# Mutating a minibinder against tRNA 2-thiouridine synthesizing protein E

The target is tRNA 2-thiouridine synthesizing protein E from Paucidesulfovibrio. Its binding site spans helices and loops, mixing nonpolar side chains with charged ones, mostly lysines.

Target sequence: MATVEFNGKSFEVDEDGFLQSFDGWNPDWVEYVKEQEGIAEITDDHQKVIEFLQDYYKKNGIAPMVRILSKVTGFKLKQIYELFPSGPGKGACKMAGLPKPTGCV

Starting binder, a helical design of 85 residues: GLDWEEAVYELIGTPEELENIKNELLKMPEKDMKEELKDMEEFLREARKNPKYRRMLRDMKEMYRQFKKYFRFYKRLKKLLKKNQ

Backbone model:
């Protein structure tokens, strides 16, 4: 529905601000979402979550359940909210360029 | 009472997603799922006391409710599988 301009690049987003397609993702999207979320810095812990989410999505065609994310990364839900203030779905999955979750808890 | 198929369908949108989730659920020990639920409850208690987290409370309560429905489904699935052995 809309286009976001950031750092000289354009991103097509849905009404909730998620990328329309994962194919439109690049590292500048991470910086854009970081600023929208008020995150001061993208740390190694953030990258670990993002990379797992993307790898899982590429292999399975869906976002992982939050419990799977938590078990594989070792981050409890509290730690995920500390990394991503809007949570695993609206925060982490959005930053990773995954579609809006329908089957995640 | 929520039907287990309906609960799964509300959590999982497609038959393929459902099958993938069922396989992952069957590998998960109930102890791990109980620990996750306990961690959510502890975080909710902290979030009510700490202004830093108060804006997250609504979303956390919703996720907690969905996880409890999901855990009920998981327990029912395990019982069905035991009876079919």
């Amino acid at each position: 529905m809309a286009t976001v301009e950031f750092n000289g690049k354009s991103f097509e987003v849905d009404e909730d601000g998620f990328l329309q397609s994962f194919d439109g993702w690049n590292p500048d999207w991470v910086e854009y979402v970081k600023e929208q979320e008020g995150i001061a810095e993208i740390t190694d812990d953030h990258q670990k979550v993002i990379e797992f989410l993307q790898d899982y999505y590429k292999k399975n065609g869906i976002a992982p359940m939050v419990r799977i994310l938590s078990k594989v990364t070792g981050f409890k839900l509290k730690q995920i909210y500390e990394l991503f203030p809007s949570g695993p779905g609206k925060g982490a999955c959005k930053m990773a360029g995954l579609p809006k979750p329908t089957g995640c808890v | 009472g929520l039907d287990w198929e309906e609960a799964v369908y509300e959590l999982i949108g497609t038959p393929e997603e459902l099958e993938n989730i069922k396989n992952e659920l069957l590998k998960m020990p109930e102890k791990d799922m109980k620990e996750e639920l306990k961690d959510m409850e502890e975080f909710l208690r902290e979030a009510r006391k700490n202004p830093k987290y108060r804006r997250m409370l609504r979303d956390m309560k919703e996720m907690y409710r969905q996880f409890k429905k999901y855990f009920r489904f998981y327990k029912r699935l395990k019982k069905l599988l035991k009876k079919n052995q």

All structures and binding outcomes here are computed rather than measured. Each step is made from, and compared with, the best design so far.

## Step 1

Q: What does D39->E do in binder helix 3?

A: It is predicted to strengthen binding and is kept. The longer acid packs against target K76 instead of forming a salt bridge. The benefit may arise elsewhere, as binder R55 pairs with target E37 and binder M63 reaches target V66.

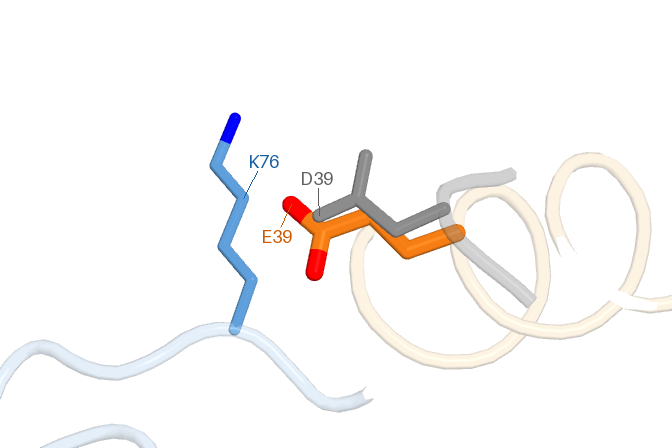
D39->E beside target K76, with the old side chain gray, the new one orange and the target blue. These views use one predicted model apiece and draw its polar contacts as dashes; only those that persist from model to model count as bonds in the text.

## Step 2

Q: How does E36->D, also in helix 3, fare?

A: Predicted binding is about the same, so E36 stays. Packing against target R67 becomes a salt bridge, and binder R55 gains a hydrogen bond to the backbone of target E37, without a net benefit.

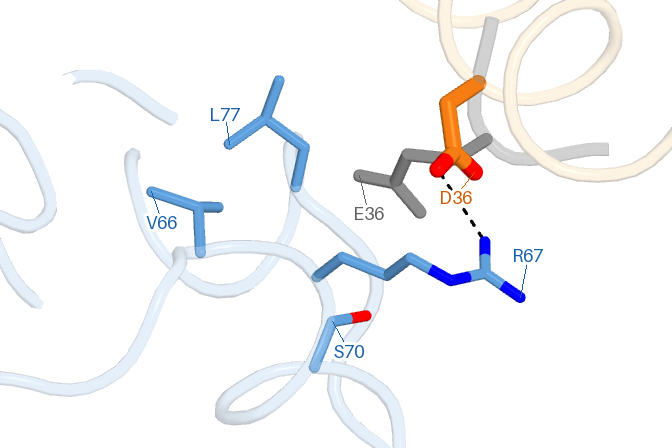
E36->D with target V66, R67, S70 and L77.

## Step 3

Q: What happens with E46->Q in helix 3?

A: Predicted binding is far weaker, and the mutation is dropped. Binder E46 forms a salt bridge with target K78, which a neutral amide cannot do. The variant has no reliable placement on the target, but the similar size of the two side chains suggests that charge matters.

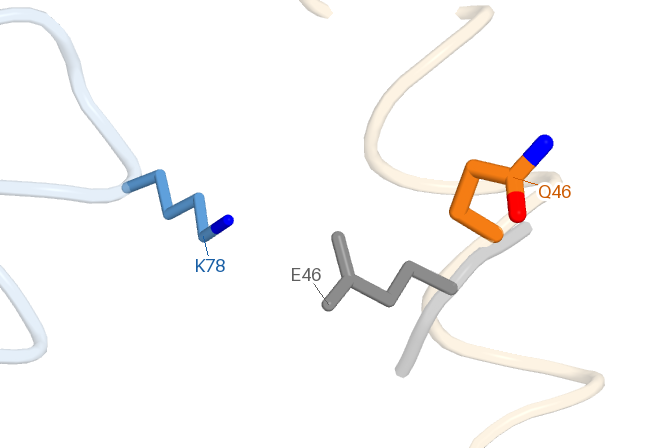
E46->Q beside target K78.

## Step 4

Q: What follows from F67->S in helix 4?

A: It is predicted to be harmless but is not adopted. Serine gives up the ring's packing against target R67. New contacts may compensate: binder E24 hydrogen-bonds to target Y56, and binder L25 meets target M65.

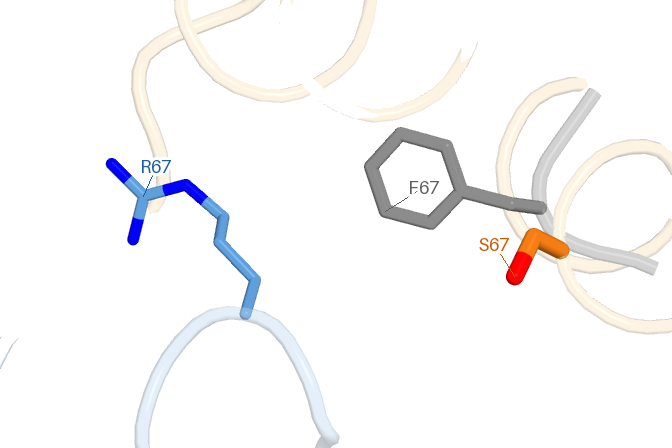
F67->S beside target R67.

## Step 5

Q: How does E24->Q in helix 2 affect the design?

A: It is predicted to boost binding greatly and is carried forward. Glutamate rests against target I68. Glutamine keeps that contact, adds packing with target Y56, P64 and M65, and hydrogen-bonds to the backbone of target A63 and M65. Unlike a carboxylate, an amide both donates and accepts hydrogen bonds, which probably suits this loop. Nearby, binder N20 and L25 gain packing, while binder E39, F67 and Y70 lose some.

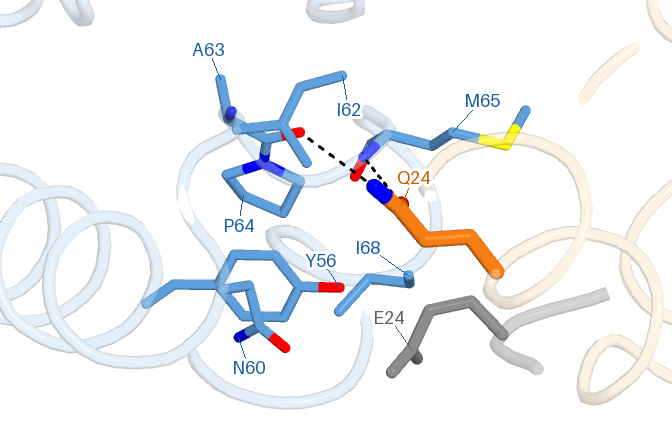
E24->Q with target Y56, A63, P64, M65 and I68.

## Step 6

Q: What does D59->N do in helix 4?

A: Predicted binding hardly changes, and D59 remains. Aspartate packs against and hydrogen-bonds to target Y81, and forms a salt bridge with target K90. Asparagine instead bonds to the backbone of target S86, so this charge seems dispensable.

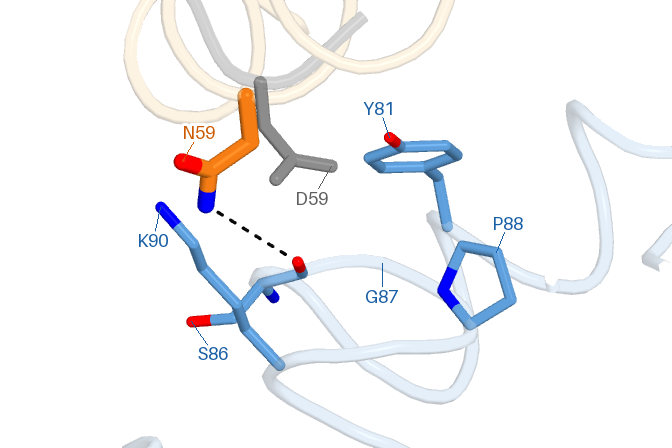
D59->N with target Y81, S86 and K90.

## Step 7

Q: And K61->Q, in the same helix?

A: It is computed to be neutral and is left out. Neither side chain makes lasting contact with the target, which may be why removing the charge matters little.

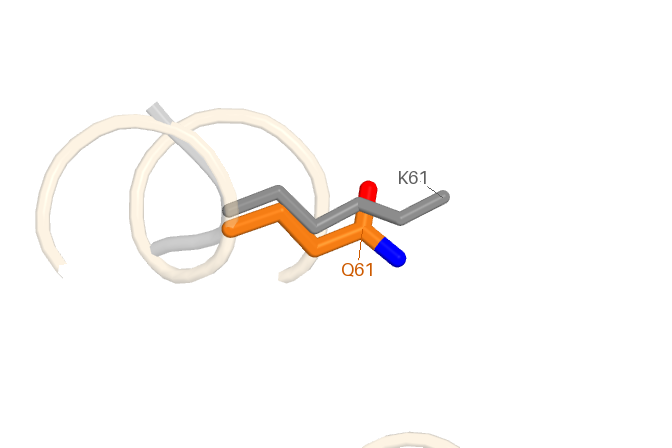
K61->Q, with no target residue close enough to draw.

## Step 8

Q: What comes of V8->M in helix 1?

A: It is predicted to be helpful and joins the best design so far. Neither valine nor the longer methionine steadily touches the target, and binder F67 loses its packing with target M65. The contacts do not explain the gain.

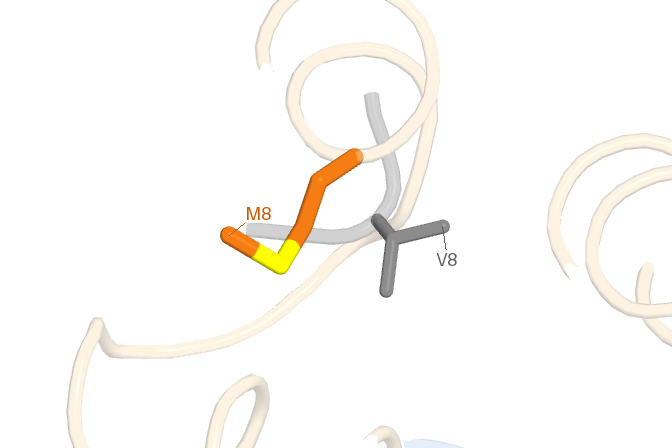
V8->M, with no target residue close enough to draw.

## Step 9

Q: How does M60->L in helix 4 compare?

A: Predicted binding stays level, so M60 is retained. Both side chains lie against target Y81, whose ring apparently accepts either nonpolar partner.

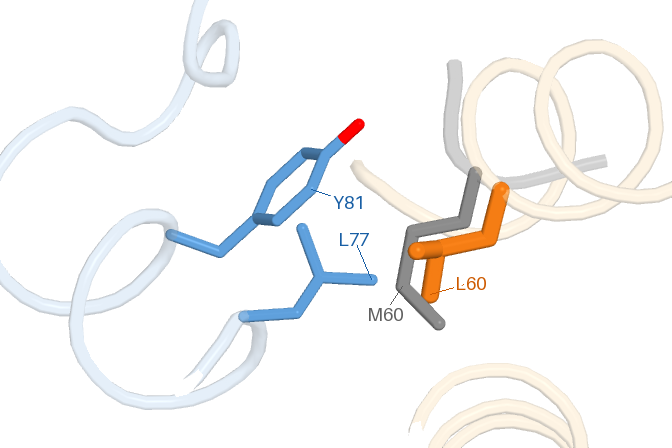
M60->L with target L77 and Y81.

## Step 10

Q: What does I12->G + Q24->N + E39->D do, across a loop and helices 2 and 3?

A: It is predicted to diminish binding sharply and is discarded. Glycine loses a glancing contact with target T102. Binder N24 still touches target I68 and hydrogen-bonds to target Y56, but loses the backbone bonds to target A63 and M65 and the packing along that loop. Binder D39 forms its salt bridge with target K76, where E39 pairs with target R67. Asparagine may be too short to reach the loop, though no single mutation can be blamed.

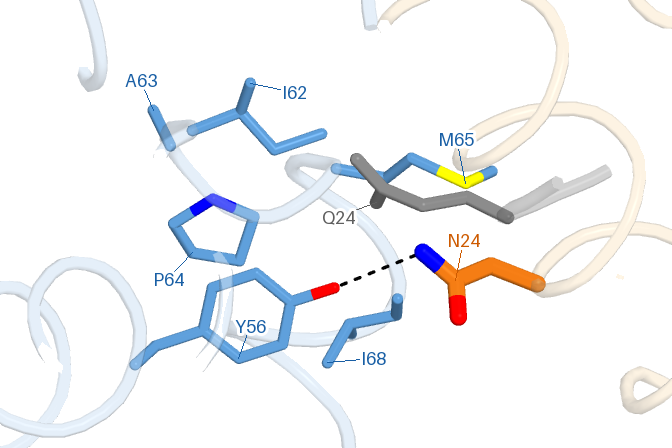
Q24->N with target Y56, A63, P64, M65 and I68.

## Step 11

Q: What about E36->K + M56->A + M63->I, in helices 3 and 4?

A: The set is computed to be highly unfavorable and is rejected. Beforehand, binder E36 touches target R67, binder M56 covers target Y81 and P85, and binder M63 nestles among target L77, Y81, P88, C104 and V105. The variant cannot be placed with confidence. Charge repulsion from lysine, lost packing with alanine and a poor fit of branched isoleucine are all possible causes.

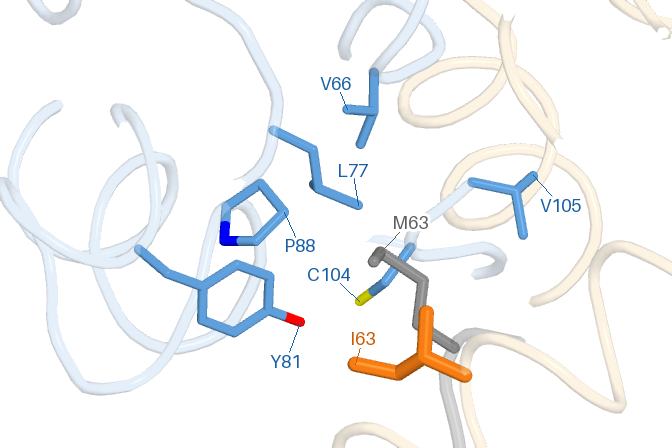
M63->I, laid onto the earlier design's pose, with target L77, Y81, P88, C104 and V105.

## Step 12

Q: What is the effect of E36->M in helix 3?

A: It is predicted to be harmless, though it is not kept. Methionine preserves the packing with target R67 and adds target V66. Binder E39 gains contact with target L77 but loses its salt bridge to target R67, so the changes may cancel.

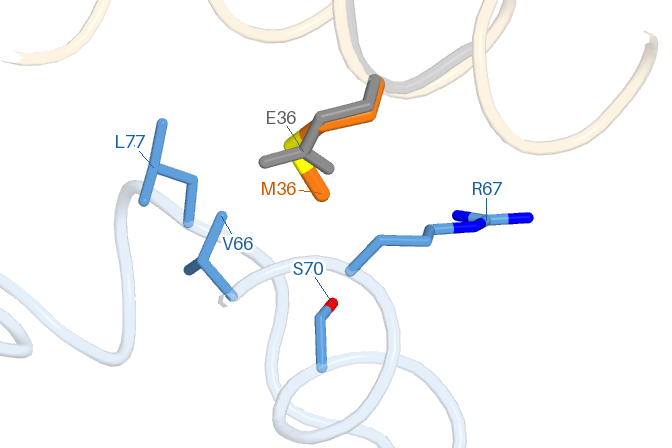
E36->M with target V66, R67, S70 and L77.

## Step 13

Q: How does D59->F in helix 4 turn out?

A: It is predicted to weaken binding severely and is set aside. Aspartate touches and hydrogen-bonds to target Y81, whereas the variant yields no dependable bound structure. Since neutral asparagine is tolerated here, bulk or lost polarity is a likelier cause than lost charge.

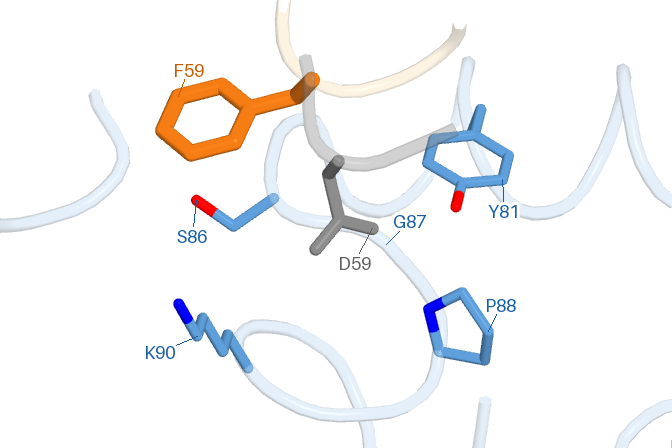
D59->F with target Y81, S86, G87, P88 and K90.

## Step 14

Q: What does E46->Y do in helix 3?

A: Predicted binding is much weaker, so E46 stays. Tyrosine lies against target K78 in place of the salt bridge, while binder M40 and Y53 lose packing with target L77 and E82, respectively. Touching the lysine seems a poor substitute for pairing with its charge.

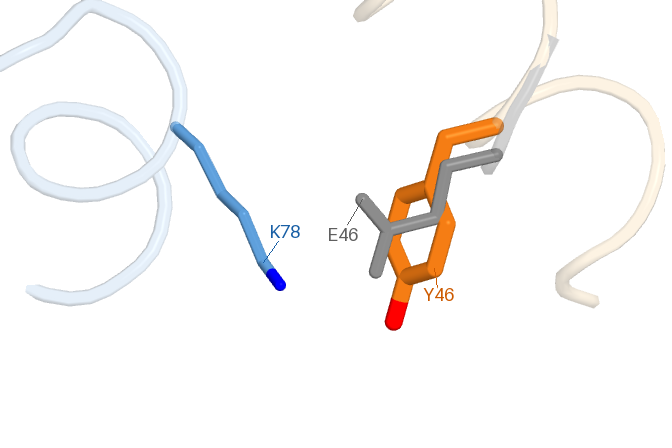
E46->Y beside target K78.

## Step 15

Q: And E46->R?

A: It is predicted to be very harmful and is dropped. Arginine puts a positive charge where glutamate pairs with target K78. Repulsion is plausible, although no trustworthy model of the complex emerges. All three replacements tried here remove the negative charge, the likely common cause.

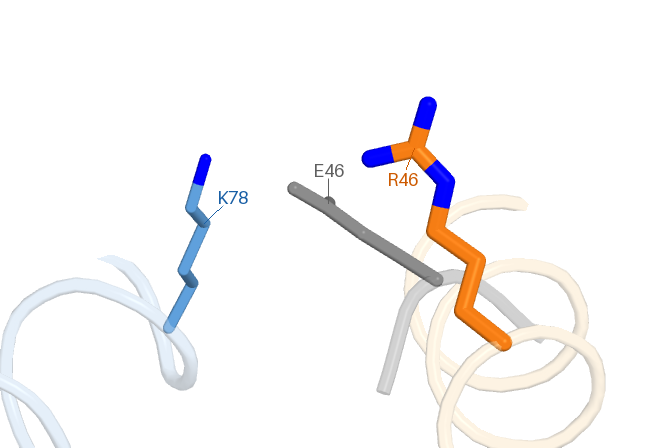
E46->R beside target K78.

## Step 16

Q: What results from M40->G in helix 3?

A: It is computed to be strongly unfavorable, and M40 remains. Methionine presses against target L77, while glycine has no side chain to do so. Glycine may also loosen the helix, and binder Y70 loses contact with target G103.

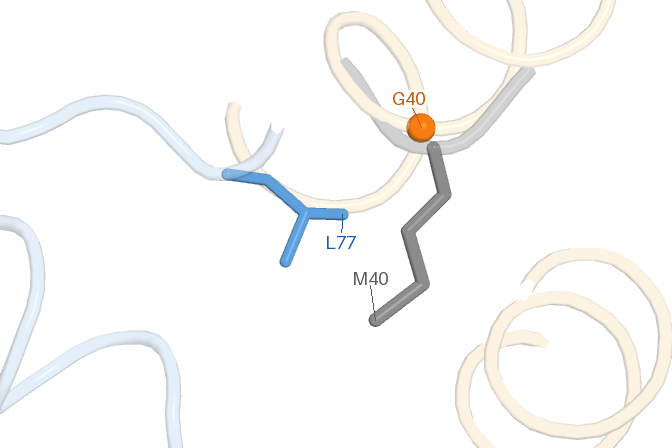
M40->G beside target L77.

## Step 17

Q: How does I21->L + M60->L + M63->D fare, in helices 2 and 4?

A: It is predicted to strengthen binding, and all three mutations are kept. Binder L21 packs against target I62 and T102, which isoleucine only grazes. Binder L60 stays against target Y81 and adds a hydrogen bond to it through its own backbone. Binder D63 gives up most of methionine's packing, retaining target V105, but hydrogen-bonds to target Y81. Closer packing at position 21 and new bonds to the tyrosine may outweigh that loss. No mutation can take sole credit, and M60->L alone is computed to be neutral in step 9.

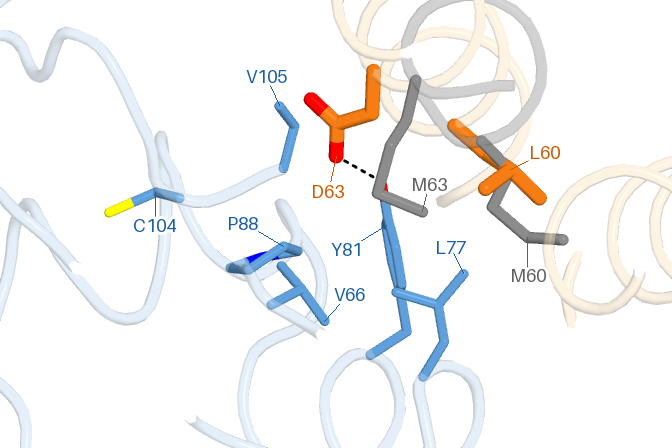
M63->D + M60->L with target L77, Y81, P88 and V105.

## The resulting design

The best design overall is that of step 17, carrying V8->M + I21->L + E24->Q + D39->E + M60->L + M63->D. Its predicted binding is far stronger than the starting design's, and its interface is modelled with confidence.

Final sequence: GLDWEEAMYELIGTPEELENLKNQLLKMPEKDMKEELKEMEEFLREARKNPKYRRMLRDLKEDYRQFKKYFRFYKRLKKLLKKNQ

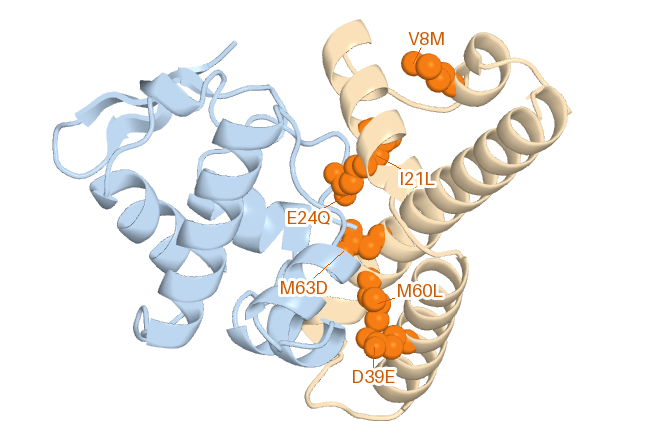
The whole final complex, with the target pale blue, the binder pale orange and the mutated side chains as orange spheres.

## What this target wants from a binder

The predictions favor glutamine at binder position 24 to bond with the backbone of target A63 and M65, glutamate at 46 to pair with target K78, and a nonpolar side chain such as methionine at 40 to cover target L77. Around target Y81, they favor a small polar residue at binder position 59, in a setting where binder F43, M56 and L60 supply packing. Binder M8 and E39 are also favored, for less clear reasons, while L21 and D63 are supported only in combination with L60.

Binder positions 36, 60, 61 and 67 tolerate the single mutations tried. The predictions argue against removing the charge at 46, placing glycine at 40 or putting a bulky ring at 59. Shortening binder Q24 or M56, or making position 36 positive, also looks risky, though that evidence comes only from combined mutations.